Engineer: A phenylalanine sits amid the helices of this site, with charged residues nearby. The target is a plasmid stabilization system protein from the Terrabacteria group.

Target sequence: MTFQVEITPIAEAQIEQAYRWYRERNPEFADRWFRGLMNTIATLQEKPQRCALAVEHEIFPEEVRQLLYGKAKNVYRVLFAIRDDTVYVLYVRHSSQAPLTLNDVEELRGGI

Starting binder, an 80-residue minibinder: MKKLIEMLKEMEDFAEKSLASGNPTRSSKSKFFNEMMAMYDKMSEEASGDEDESEYVSYEFIRIMVRFFLEFQEKVAKAQ

Structure prediction before any mutation:
Amino acid sequence: MTFQVEITPIAEAQIEQAYRWYRERNPEFADRWFRGLMNTIATLQEKPQRCALAVEHEIFPEEVRQLLYGKAKNVYRVLFAIRDDTVYVLYVRHSSQAPLTLNDVEELRGGI
Amino acid sequence: MKKLIEMLKEMEDFAEKSLASGNPTRSSKSKFFNEMMAMYDKMSEEASGDEDESEYVSYEFIRIMVRFFLEFQEKVAKAQ
């Protein structure tokens, strides 16, 4: 089964923030990083269930899985959920960031 | 800012035409990515020296890439 992959606005903003940070320091690395990230996310079109549950999966009302991307000090956690035939990338976070809490999720969703 | 908005429209038009192509391949995906990056480089040069314009261009580039790259990859996979 082939899944559609969608990236949520929150995840888009997290990708943009990281890309811009890298681009300001090393444009060639930033472009390679972004290309690699997008290709890695695209692999979720096939067998997304292969990915383990995220460390903080219990704070979510649904199964949230993680896919690791990168090397050494540039490892990112791609957090996603599978809903019907679609994978939703919910968050993209640097591995040095602590696992998400309910408060973090509320703040990322606009803190309304 | 008017010039950057026009450049972004050209980028979106290019992406839409690339996606509407009837013959996507793995090499056309790489070409699409490279051409989008080249367009972004030009916009970054135009926005150089203006933080608000640089942020705007960066946000719009990522939004466009996220949308069209994944749709392009899906079409390449189906064409196999």

Analyst: That is the target's Phe34, and the binder faces it with helices 2 and 3. The complexes are computed models, so every structure and binding outcome here is predicted rather than measured. Each variant is compared with the reference, the best design so far.

Engineer: Could F69H weaken the interaction with the target?

Analyst: Yes, it is predicted to. Binder Phe69, on helix 3, rests against target Met38 and Asn39. Histidine still meets Met38 and hydrogen-bonds to Asn39, while binder Tyr59 picks up target Ala13. Those gains apparently do not repay the loss of the larger, more hydrophobic ring.

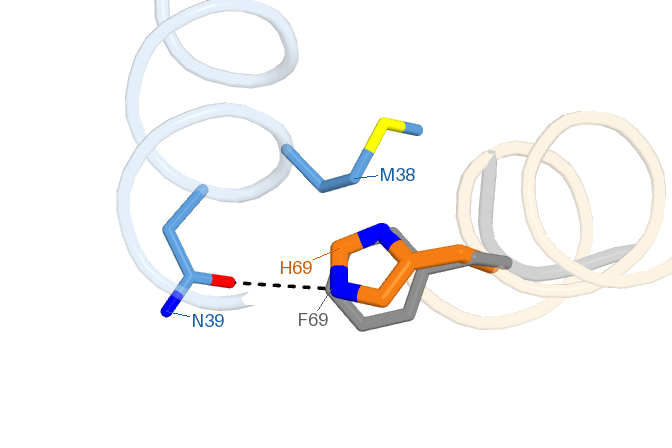
F69H beside target Met38 and Asn39, with the old side chain gray, the new one orange and target residues blue. The close-ups each come from a single predicted structure, whose polar contacts are dashed; the text counts only contacts that most of the models share.

Engineer: Is the E74Y variant expected to keep, gain or lose binding?

Analyst: It is expected to gain. Binder Glu74, on helix 3, only grazes target Gln4 and Gln45. Tyrosine lies along target Thr2, Phe3 and Gln4, so its broad ring probably extends the interface over that strand. This variant becomes the reference.

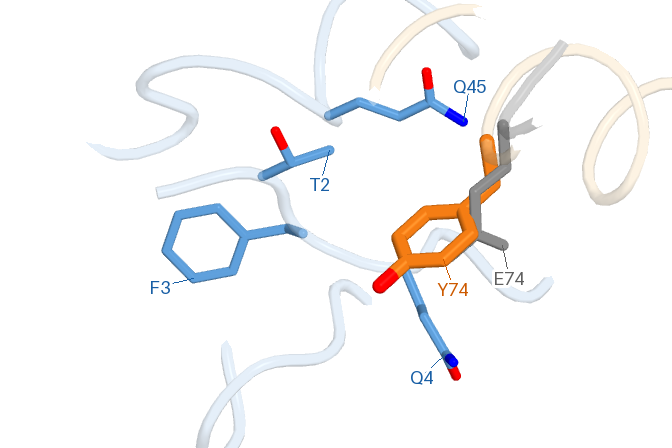
E74Y with target Thr2, Phe3, Gln4 and Gln45.

Engineer: Does K78Q strengthen or weaken the complex?

Analyst: Neither, by prediction. Near the end of helix 3, binder Lys78 leans on target Thr2, which glutamine hardly reaches. The backbone of binder Leu70 gains a hydrogen bond to target Gln45, but with no net benefit, Lys78 stays.

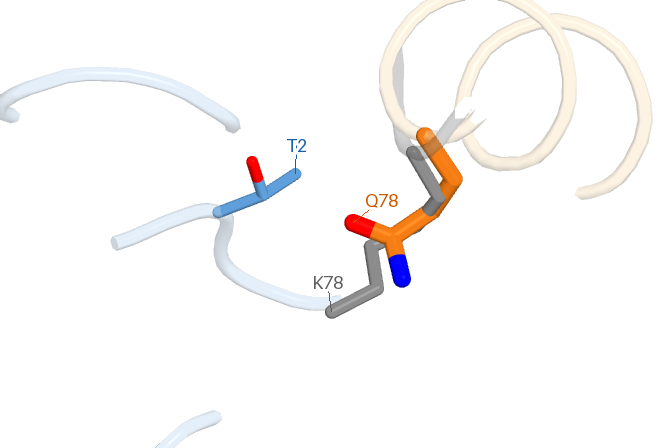
K78Q with target Thr2.

Engineer: Could I62R weaken the interaction?

Analyst: Yes, the predicted loss is large. Binder Ile62, on helix 3, nestles among target Ile15, Glu16, Tyr19 and Phe34. Arginine cannot be placed reliably, so its contacts are unknown. A long, charged side chain probably fits poorly in this largely hydrophobic pocket.

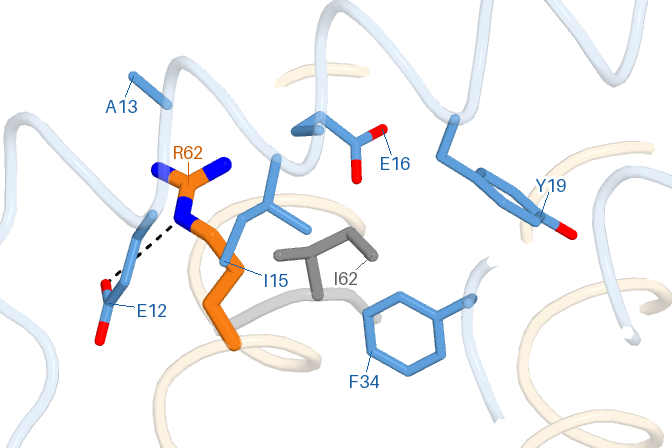
I62R with target Glu12, Ala13, Ile15, Glu16, Tyr19 and Phe34.

Engineer: Should E55D keep, gain or lose binding?

Analyst: It is predicted to keep it. Binder Glu55, on helix 3, lies against target Arg20 and forms a salt bridge with it. The shorter aspartate retains only the bridge, which seems sufficient. The reference is unchanged.

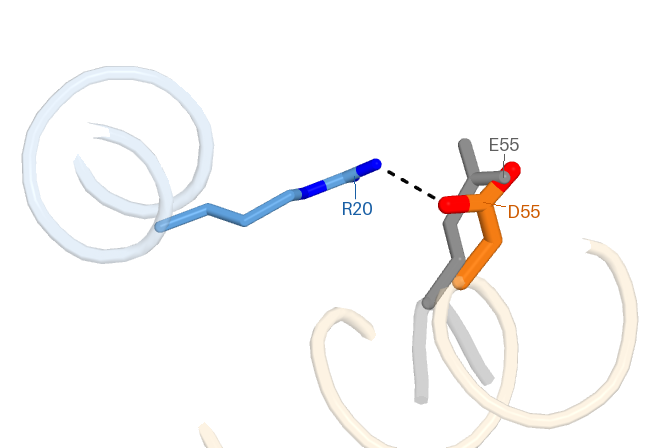
E55D with target Arg20.

Engineer: Does F33N strengthen or weaken the complex?

Analyst: It weakens the modeled complex. Binder Phe33, on helix 2, covers target Phe34 and Arg35, whereas asparagine reaches only Arg35. Among other shifts, target Phe34 trades binder Phe61 for Val66, and binder Leu70 leaves target Ala42. A small amide probably cannot replace the contact between aromatic rings.

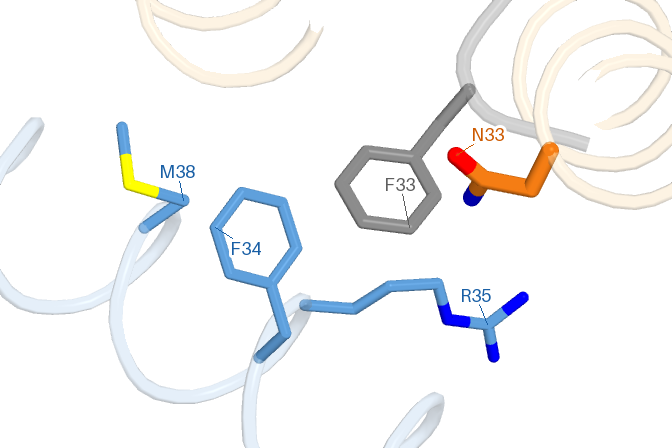
F33N with target Phe34, Arg35 and Met38.

Engineer: Could A77L weaken the interaction?

Analyst: Unlikely; it is predicted to strengthen it. Binder Ala77, late in helix 3, scarcely reaches target Thr2 and Gln45. Leucine settles against both and Glu46, plausibly filling space that alanine leaves empty. The backbone of binder Leu70 also hydrogen-bonds to target Gln45. The replacement joins E74Y in the reference.

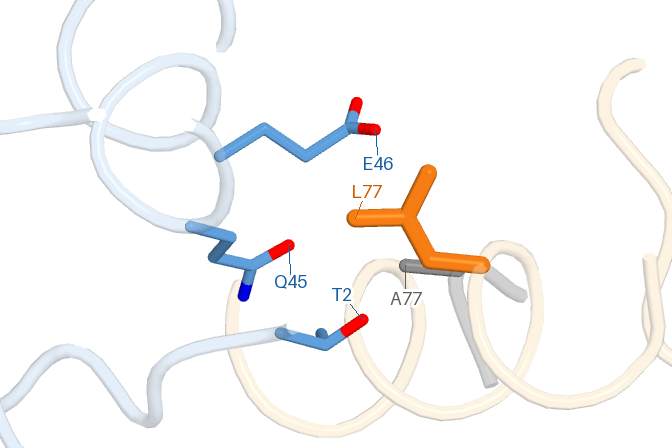
A77L with target Thr2, Gln45 and Glu46.

Engineer: On this reference, is F69H expected to keep, gain or lose binding?

Analyst: It is again expected to lose. Histidine keeps target Met38 and exchanges packing against Asn39 for a hydrogen bond, as before. The repeat suggests that hydrophobic coverage matters more here than that bond, and binder Phe69 stays.

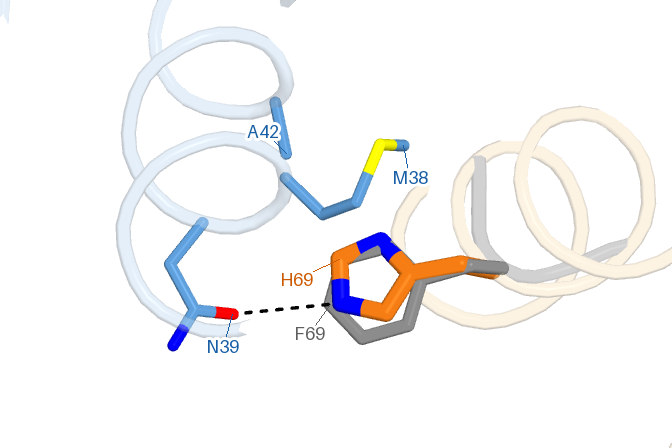
F69H with target Met38, Asn39 and Ala42.

Engineer: Does F61M strengthen or weaken the complex?

Analyst: It is predicted to weaken it. Binder Phe61, on helix 3, touches target Tyr19 and Phe34, and so does methionine. Elsewhere, binder Ser58 meets target Arg20, and binder Glu51 gains a salt bridge to that arginine while nearing the like charge of target Glu24. These contacts do not clearly explain the loss.

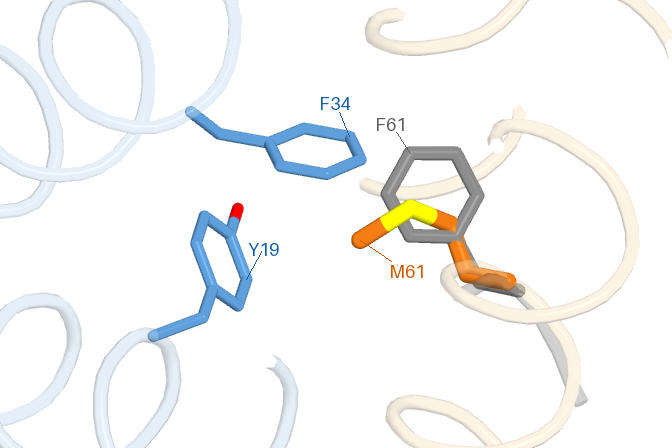
F61M with target Tyr19 and Phe34.

Engineer: Could M37G weaken the interaction?

Analyst: Yes, severely, according to the prediction. Binder Met37, on helix 2, rests on target Asp31, while glycine merely brushes target Arg35. Binder Glu55 also loses its salt bridge to target Arg20, and binder Ser58 its hydrogen bond to target Glu16. Glycine may both leave a gap and loosen the helix.

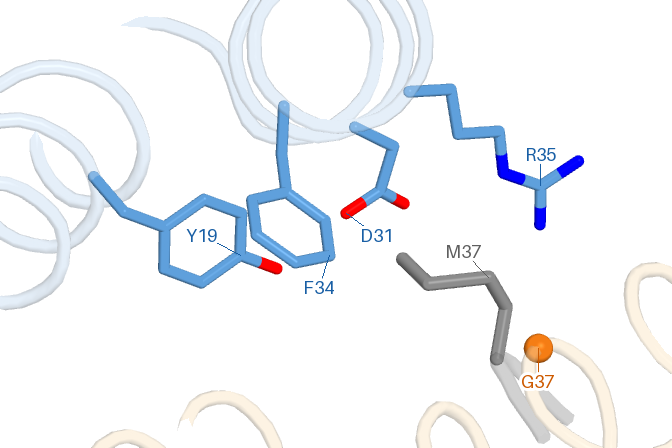
M37G with target Tyr19, Asp31, Phe34 and Arg35.

Engineer: Should N34D keep, gain or lose binding?

Analyst: It is expected to keep it. Binder Asn34, on helix 2, hydrogen-bonds to target Arg35, and aspartate makes that a salt bridge. The cost of drawing a charge out of water may offset the attraction. The reference keeps asparagine.

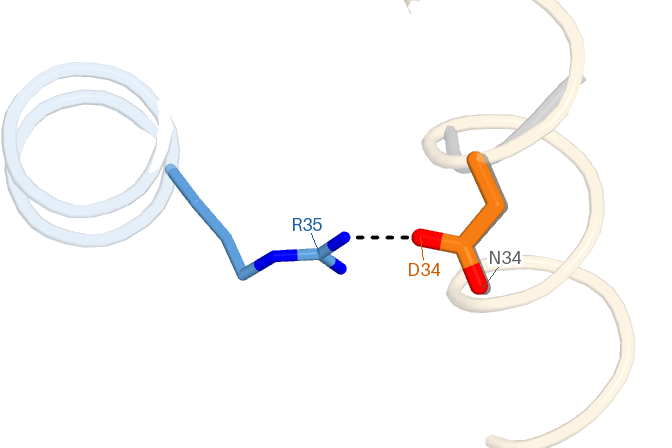
N34D with target Arg35.

Engineer: Does S27K strengthen or weaken the complex?

Analyst: Neither, in the model. Binder Ser27, on helix 2, makes no lasting contact with the target, nor does lysine, which probably explains the indifference. Serine stays.

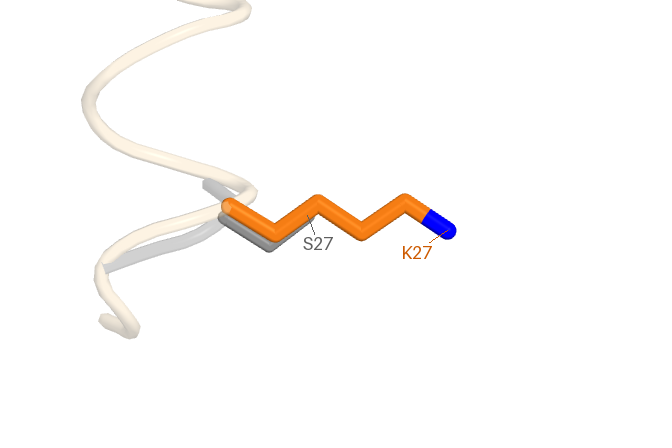
S27K, with no target residue near enough to be drawn.

Engineer: Could S18A/N23D/Y59K/K78L weaken the interaction?

Analyst: Yes, weaker binding is predicted. Binder positions 18, on helix 1, and 23, in a loop, have no stable target contact before or after. On helix 3, lysine at 59 meets target Glu16 as tyrosine does, and leucine at 78 gives up a faint touch on target Thr2. The contacts reveal little, and no single replacement can be blamed.

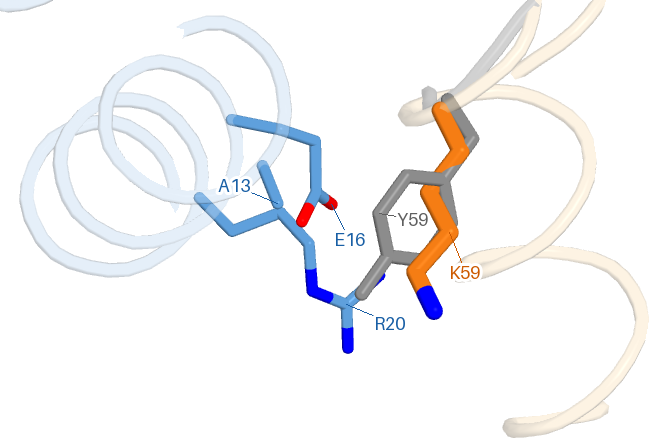
Y59K with target Ala13, Glu16 and Arg20.

Engineer: Is I62H expected to keep, gain or lose binding?

Analyst: It is expected to lose. Histidine retains target Glu16, Tyr19 and Phe34 but misses Ile15, and binder Phe61 comes away from Tyr19 and Phe34. Binder Ser30 and Met37 gain contacts with target Arg35 and Tyr19, respectively. Still, a flat, polar ring seems to fill the pocket less well than branched isoleucine.

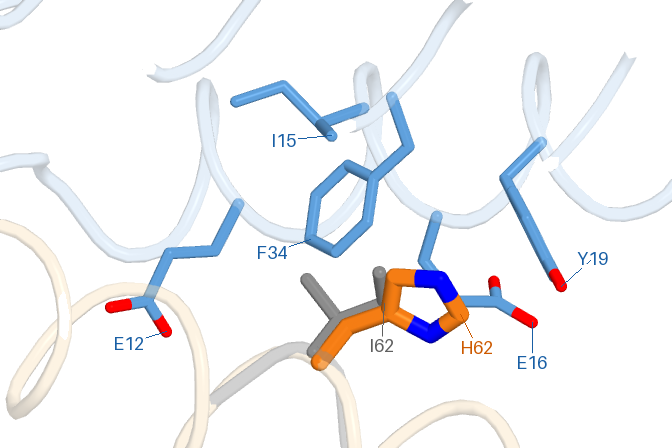
I62H with target Glu12, Ile15, Glu16, Tyr19 and Phe34.

Engineer: Does K29L/N34D/E55I/Q73S strengthen or weaken the complex?

Analyst: It strengthens the modeled complex. On binder helix 2, Leu29 gives up lysine's hydrogen bond to target Asn39, and Asp34 turns a hydrogen bond with target Arg35 into a salt bridge. On binder helix 3, Ile55 stays against target Arg20 without the salt bridge, and Ser73 swaps packing on target Ala42 and Gln45 for a hydrogen bond to Gln45.

Binder Phe33 also reaches target Met38, and binder Leu70 reaches target Ile41, so the helices may sit more snugly. N34D alone is neutral on the previous reference, and the others are not isolated, so credit goes to the set. All four enter the reference.

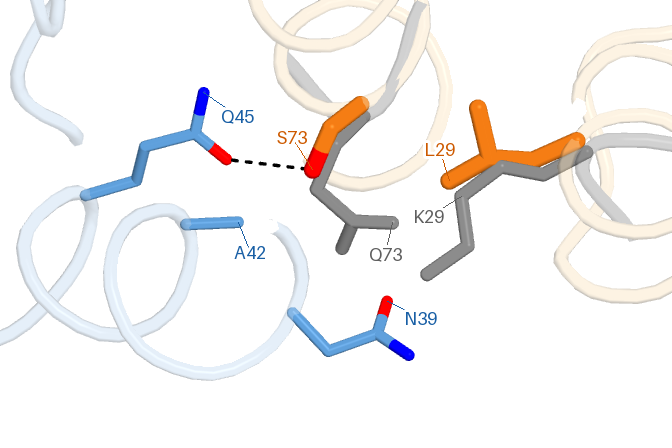
Q73S and K29L with target Asn39, Ala42 and Gln45.

Engineer: Could F61M weaken the interaction in this background?

Analyst: Unlikely; predicted binding stays similar this time. Methionine again keeps target Tyr19 and Phe34. Binder Met37 moves from target Asp31 to Tyr19, and binder Phe33 loses target Met38. The ring's advantage at 61 apparently depends on its surroundings, and Phe61 is retained.

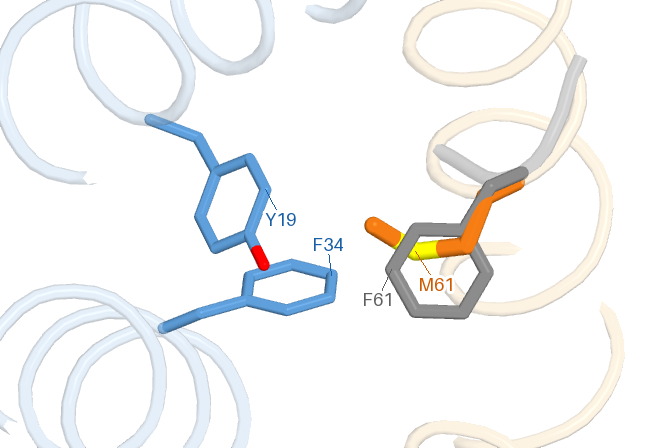
F61M with target Tyr19 and Phe34.

Engineer: Should F33I keep, gain or lose binding?

Analyst: It is predicted to lose. Binder Phe33 now spans target Phe34, Arg35 and Met38, but isoleucine holds only Arg35, and binder Leu70 loses target Ile41. With asparagine and isoleucine both falling short, the position seems to need the ring's reach, beyond hydrophobicity alone.

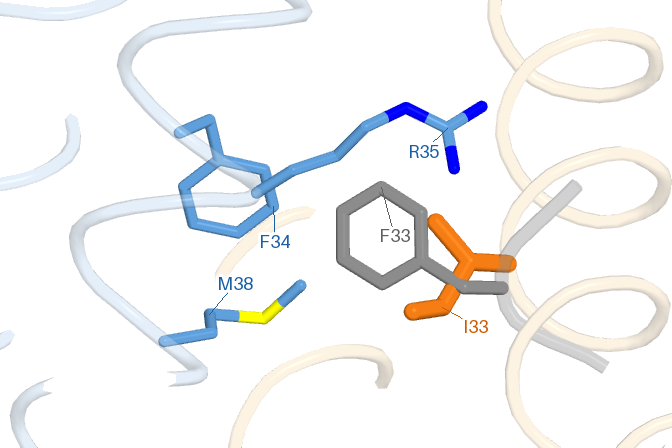
F33I with target Phe34, Arg35 and Met38.

Engineer: Does I62H/R63N/V66I/F69I strengthen or weaken the complex?

Analyst: It is predicted to weaken it greatly. All four lie on binder helix 3. Asn63 hydrogen-bonds to target Glu12, which arginine only skims, and Ile66 adds target Phe34 to valine's contacts with Ile7 and Met38. However, His62 loses target Ile15, and Ile69 loses target Asn39. Binder Phe61 also leaves target Tyr19 and Phe34, and binder Leu70 leaves target Ile41. I62H probably contributes, being unfavorable alone, but the others' shares are unknown.

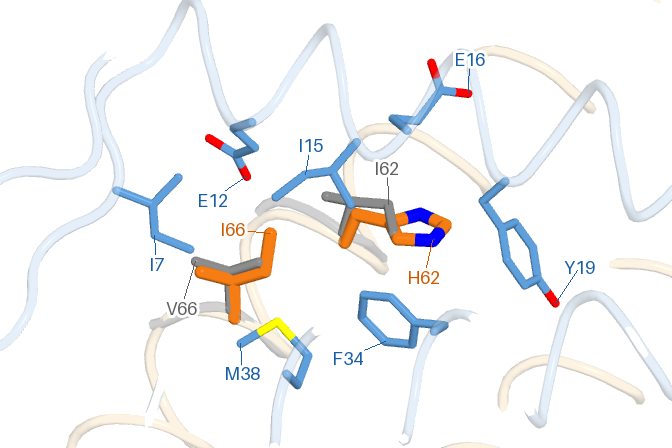
I62H and V66I with target Ile7, Glu12, Ile15, Glu16, Tyr19, Phe34 and Met38.

Engineer: Which design is best overall?

Analyst: The one carrying K29L/N34D/E55I/Q73S/E74Y/A77L. It is predicted to bind far better than the start, and its interface is modeled with confidence.

Final sequence: MKKLIEMLKEMEDFAEKSLASGNPTRSSLSKFFDEMMAMYDKMSEEASGDEDESIYVSYEFIRIMVRFFLEFSYKVLKAQ

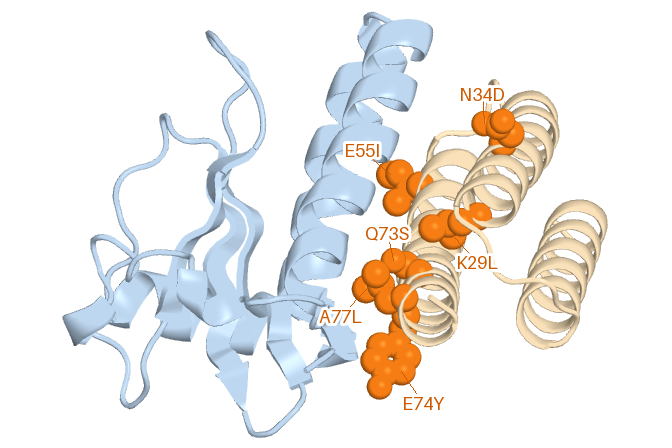
The whole final complex, with the target pale blue, the binder pale orange and side chains that differ from the start as orange spheres.

Engineer: What does this target want from a binder?

Analyst: The predictions favor a hydrophobic core around target Tyr19, Phe34 and Met38. On the binder, that means branched, nonpolar Ile62, aromatic Phe33 and Phe69, and a substantial side chain such as methionine at 37. Phenylalanine is the safer choice at 61, though methionine is tolerated in one background. Binder Tyr40, Met65, Val66 and Leu70 complete this surface, without being varied individually.

They also favor bulk near the end of helix 3, with binder Tyr74 along target Thr2 to Gln4 and binder Leu77 against target Thr2, Gln45 and Glu46. The polar contacts that are varied look more forgiving: binder position 34 accepts asparagine or aspartate opposite target Arg35, and 55 accepts either acid opposite target Arg20. Binder Ile55 and Ser73 are supported only as part of a set.

The predictions argue against arginine or histidine at 62, glycine at 37, smaller side chains at 33, and trading the phenyl ring at 69 for a hydrogen bond.